# Fitting a nanobody to a bacterial phosphoglycerate mutase family protein

The starting design is a 120-residue nanobody that meets its target, a bacterial phosphoglycerate mutase family protein, mainly through CDR3. All structures and binding outcomes here come from computed models of the pair, not from measurements.

Target sequence: MDEVMHLSRSMGEEAHRVIESVGIVKAWEDIGATVNIVGSLKTGLMANKRDIDMHVYTDPFDLLQSFSAVSRIAQNKEIKRITYTNLLDADDGCVEWHAMYDNGHGASWQIDMINILKDSPFAGYFEEVAERISNALTAETRRAILEIKYSIPAEQGVRGIEVYKAVIQDGVRDLGSFNAWRRNNPREEIVMWMPGE

Starting nanobody: QVQLVESGGGMVQPGGSLRLSCAASGFTVGNYDMSWVRRAPGKGPEWVSDIDSYDGSTYYADSVKGRFTISRDNAKNTLYLQMNSLKPEDTALYYCVKIYHLAPDGFYSWGQGTQVTVSS

Numbering runs sequentially along each chain rather than by an antibody scheme. Binder L102, A103, P104 and F107 gather around target F126, while binder D105 hydrogen-bonds to target I161 and Y164. Binder Y32, K98 and Y100 engage target D91, and the framework rests against target R182 and R187.

Each mutant is compared with the reference, the best design so far.

## The CDR3 loop

Binder H101 only grazes target E96. With H101K, is predicted binding tightened or loosened?

Prediction: Tightened, by the look of it. The lysine lies against target T85 and forms a salt bridge with E96, probably helped by its reach and positive charge. Binder Y54 also gains a hydrogen bond to that glutamate. H101K joins the reference.

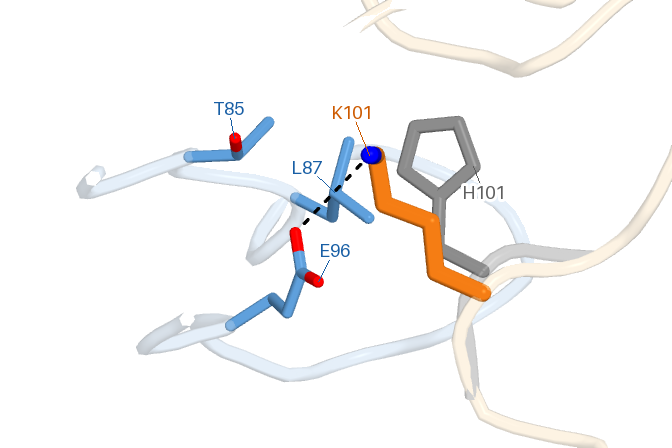
H101K, with the old side chain gray, the new one orange, and target T85, L87 and E96 blue. Dashes in these pictures mark polar contacts in a single prediction; the text follows the consensus of the predictions, so the two can differ.

Binder D105 makes backbone hydrogen bonds with target G160 and I161, and also hydrogen-bonds to Y164. Is D105I expected to help or harm binding?

Prediction: It harms, badly. The mutant cannot be placed reliably, so its contacts are unknown. A branched, greasy side chain probably cannot stand in for aspartate at this polar anchor.

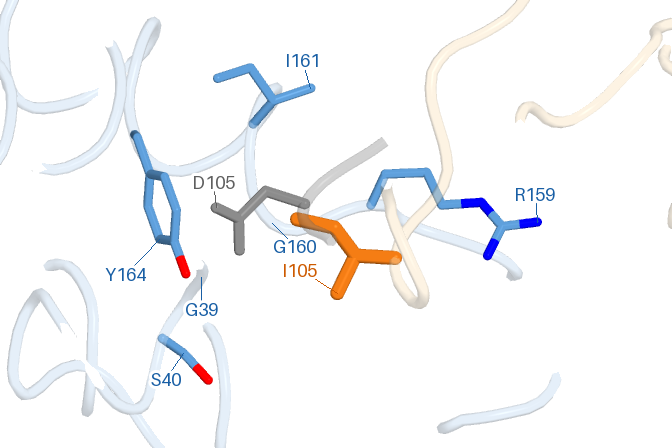
D105I laid onto the earlier design's pose, near target G160, I161 and Y164.

Binder F107 nestles among target F122, F126, V191 and M192. Which word fits the F107V mutant's modelled binding: stronger or weaker?

Prediction: Much weaker. Valine no longer reaches target F122, and binder D105 loses its hydrogen bonds to target I161 and Y164. A large ring seems to fill this hydrophobic patch and steady the surrounding loop.

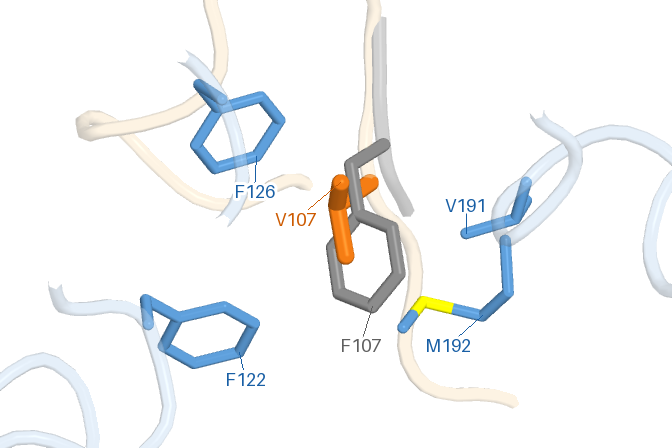
F107V beside target F122, F126, V191 and M192.

Binder D105, held against target G160, I161 and Y164, has a neutral near twin in asparagine. Would D105N be a gain or a loss for predicted binding?

Prediction: A large loss. No dependable placement emerges. Since both isoleucine and the similarly shaped asparagine fare poorly, the carboxylate itself probably matters.

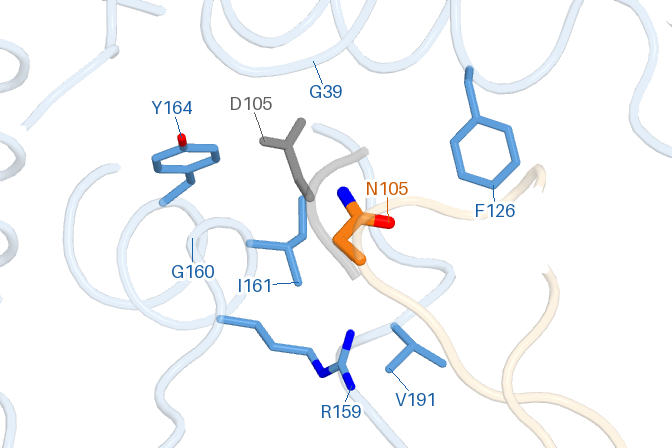
D105N with target R159, G160, I161 and Y164.

## Around target R159 and the hydrophobic patch

Binder Y108 leans on target R159. Is the Y108K mutant predicted to bind more tightly than the reference?

Prediction: No, far less tightly. Lysine still touches target R159, but brings two positive charges together, which likely repel. The hydrogen bonds from binder Y54 to target E96 and from binder D105 to target Y164 also disappear.

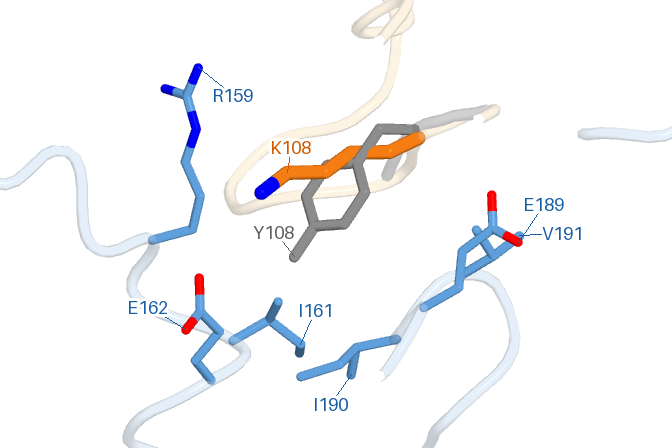
Y108K near target R159, I161 and E162.

Y108F removes only the hydroxyl from the binder ring that rests on target R159. How does this alter the modelled interaction?

Prediction: It leaves it about the same. Phenylalanine keeps the contact, suggesting that the hydroxyl adds little here. The reference retains tyrosine.

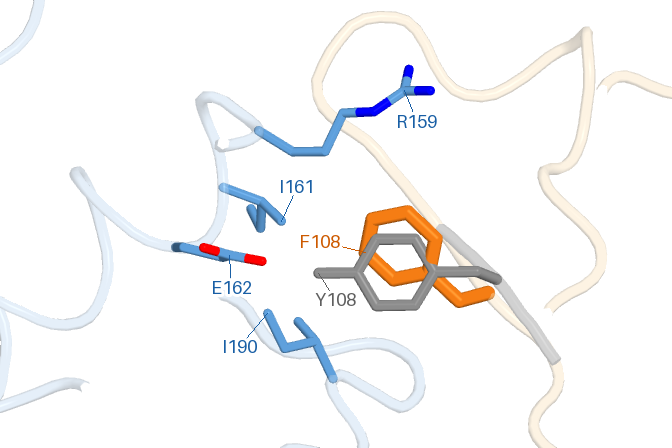
Y108F alongside target R159, E162 and I190.

F107Y adds a hydroxyl to the binder ring lodged among target F122, F126, V191 and M192. Is computed binding tightened or loosened?

Prediction: Tightened, it appears. Tyrosine keeps those contacts and also reaches target I190. It probably preserves the filling that valine gives up while extending the fit, though no new hydrogen bond appears. F107Y is carried forward with H101K.

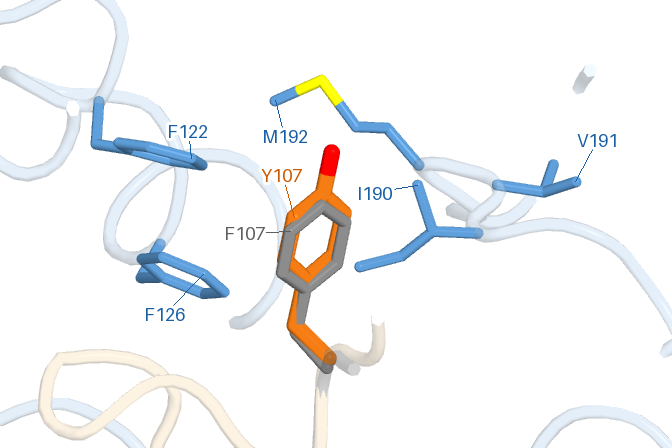
F107Y among target F122, F126, I190, V191 and M192.

## Beside target D92

In CDR1, binder Y32 touches target L87 and hydrogen-bonds to D92. Plainly put, does Y32K help or harm predicted binding?

Prediction: It harms. Lysine keeps target L87 and forms a salt bridge with D92, but binder N31 loses touch with target T85 and L87. The charge pair may not repay the loss of the ring's broad surface.

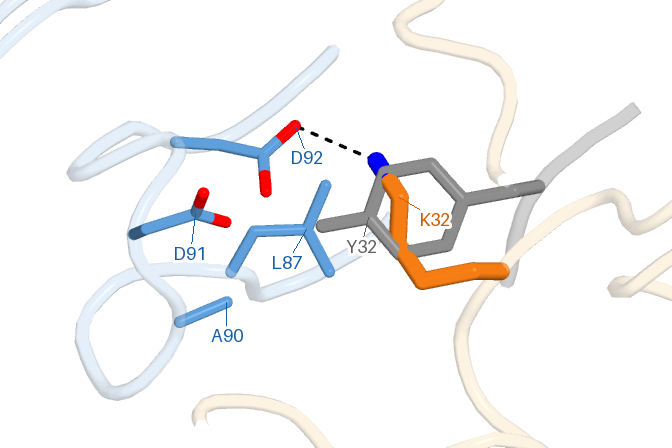
Y32K facing target L87, D91 and D92.

Binder L102 sits against target D92, I114, F122 and F126, its backbone hydrogen-bonded to target H55. Is the L102F mutant's expected binding stronger or weaker?

Prediction: Far weaker. The backbone bond survives, but contact with target I114 is lost. Phenylalanine is hydrophobic too, so its larger, flatter shape is the likely problem.

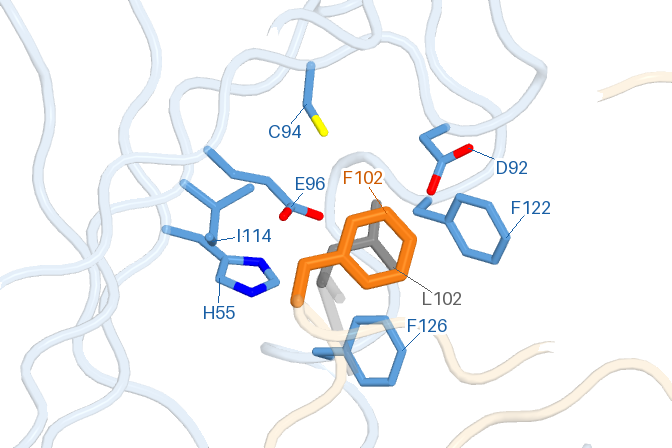
L102F amid target H55, D92, I114, F122 and F126.

## The edge at target R159 and E162

In the current reference, binder Y108 rests on target R159 and hydrogen-bonds to E162. Would Y108D be a gain or a loss for modelled binding?

Prediction: A gain. Aspartate forms salt bridges with target R159 and R187. Charge offers a consistent explanation, since positive lysine fares poorly, neutral phenylalanine changes little and an acid improves on tyrosine. Y108D enters the reference.

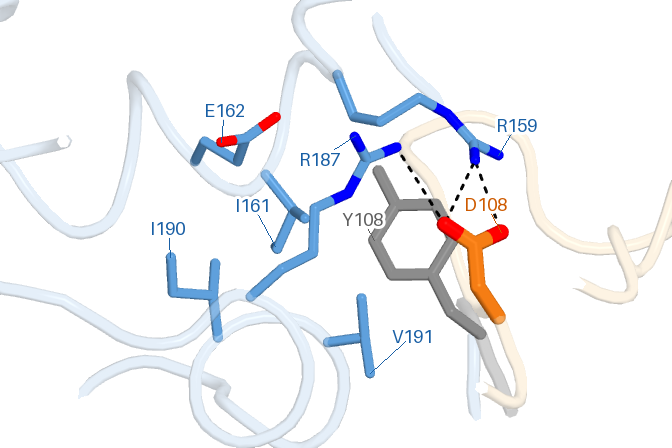
Y108D with target R159, E162 and R187.

## The middle of CDR3 and the CDR1 flank

Binder P104 fits against target V38, G39, D53 and F126. Is the P104K mutant expected to bind more tightly than the reference?

Prediction: No, much less tightly. The nanobody shifts, and lysine trades proline's contacts for a salt bridge with target D112 and a backbone hydrogen bond to R159. Binder K98 loses its salt bridge to target D91. The compact proline seems to seat the loop better.

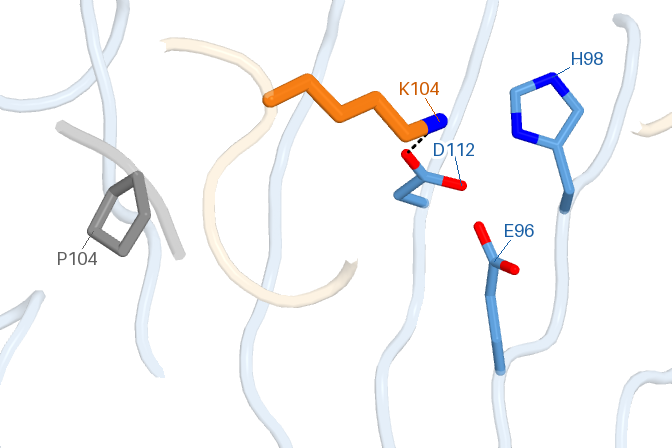
P104K, with the old binder laid onto the new pose, near target E96, H98 and D112.

L102Q puts a polar amide where the binder's leucine meets target I114, F122 and F126. How does the computed interaction change?

Prediction: It is greatly diminished. Glutamine hydrogen-bonds to target D92 but leaves F126, while binder K98 and Y100 lose their bonds to target D91. Together with L102F, this suggests that the site needs both leucine's shape and its nonpolar character.

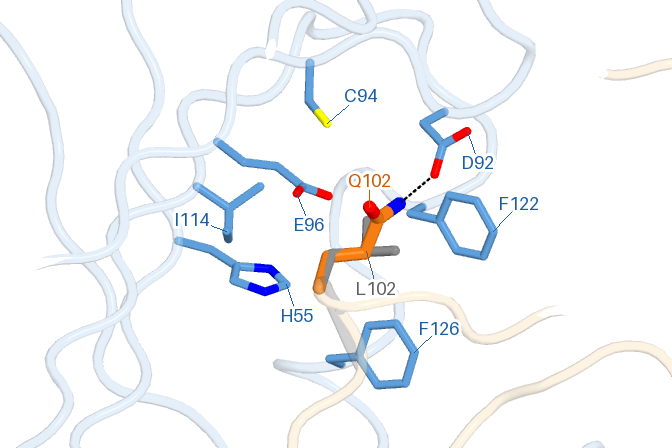
L102Q beside target D92, I114, F122 and F126.

P104R replaces the binder proline that touches target V38, G39, D53 and F126. Is predicted binding tightened or loosened?

Prediction: Loosened, by the look of it. Arginine forms salt bridges with target D51, D53 and D112, but gives up V38, G39 and F126. Binder K98 again loses its bridge to target D91. Pairing charges apparently cannot make up for proline's close fit.

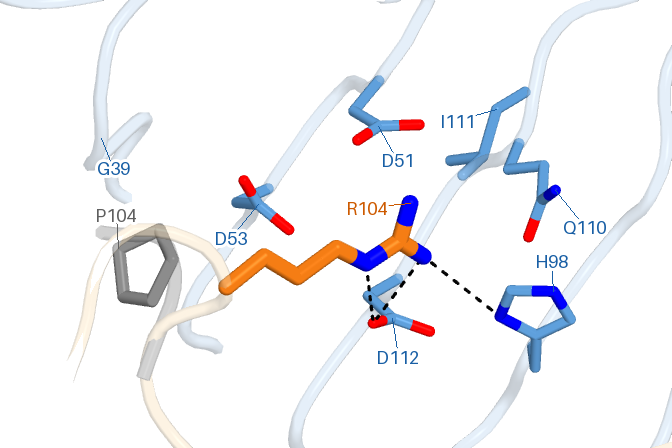
P104R near target D51, D53 and D112.

In CDR1, binder N31 lies against target L87. Is N31T expected to help or harm binding?

Prediction: Neither, really. Threonine just brushes target T85 and L87, consistent with a peripheral position that contributes little. The reference keeps asparagine.

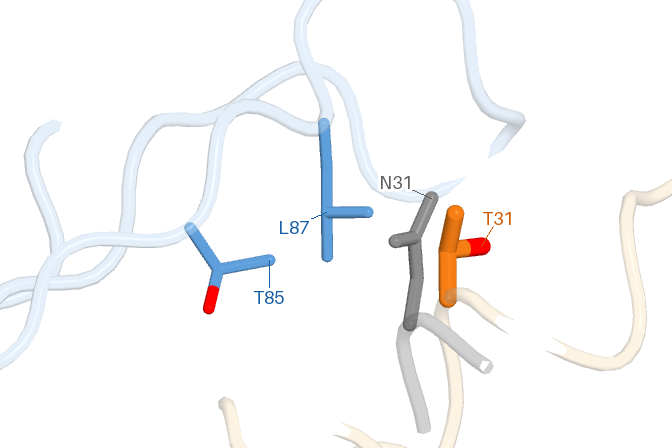
N31T next to target T85 and L87.

Binder A103 rests on target F126. Is the A103E mutant's modelled binding stronger or weaker?

Prediction: Much weaker. The complex is too uncertain for contacts to be read. A long, charged side chain plausibly suits this aromatic surface far less than alanine's methyl group does.

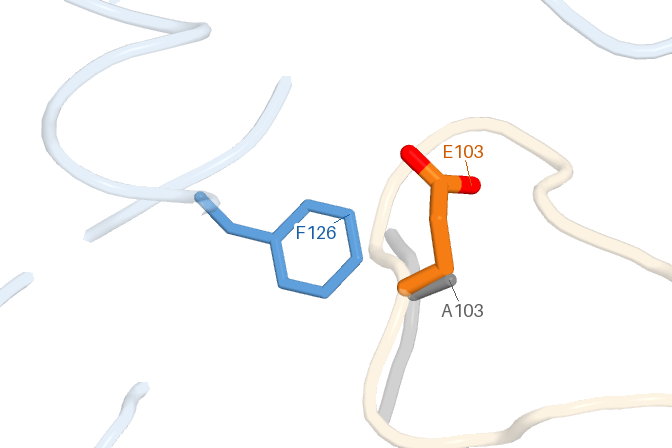
A103E beside target F126.

P104W sets a bulky aromatic where the binder's proline meets target V38, G39, D53 and F126. Would that be a gain or a loss for predicted binding?

Prediction: A heavy loss. Tryptophan keeps those contacts and adds target V129 and Y164, but binder D105 loses its hydrogen bond to that tyrosine. The bulk may disturb this neighbouring anchor. Every replacement tried here is larger than proline and lacks its backbone constraint, so either difference could matter.

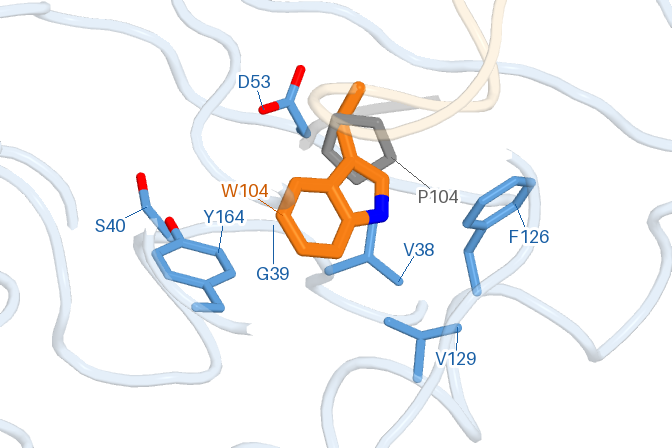
P104W among target V38, G39, D53, F126, V129 and Y164.

## The whole interface

The best design combines H101K, F107Y and Y108D. It is predicted to bind far better than the start, with moderate confidence in its modelled interface.

Final nanobody: QVQLVESGGGMVQPGGSLRLSCAASGFTVGNYDMSWVRRAPGKGPEWVSDIDSYDGSTYYADSVKGRFTISRDNAKNTLYLQMNSLKPEDTALYYCVKIYKLAPDGYDSWGQGTQVTVSS

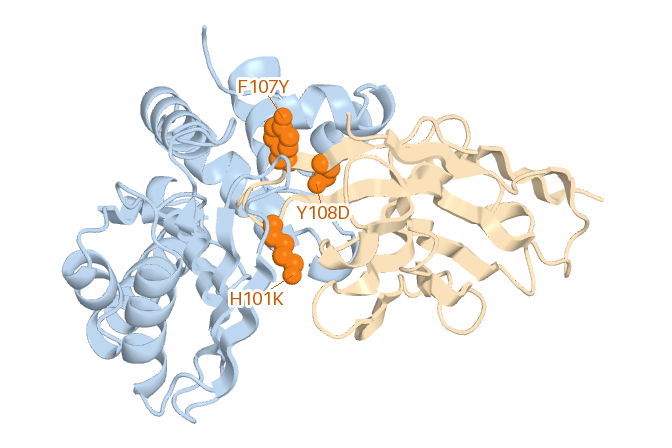
The final complex, with the target pale blue, the binder pale orange, and the H101K, F107Y and Y108D side chains as orange spheres.

The predictions favor an interface carried by CDR3, with a close-fitting core around target F126. That means leucine at binder position 102, a small alanine at 103, proline at 104 and an aromatic ring at 107, preferably tyrosine. Binder D105 anchors the loop at target G160, I161 and Y164, while binder Y32, K98 and Y100 hold the target's D91 and D92 loop.

Around that core, they favor an acid at binder 108, facing target R159 and R187, and lysine at binder 101. That lysine first pairs with target E96 but touches only target H98 in the final model, so its exact role is less certain.

They argue against a positive charge at binder 108, shrinking 107, removing the carboxylate at 105, or adding bulk or polarity at 102 to 104. New salt bridges do not improve predicted binding when they come at the cost of binder Y32 or P104.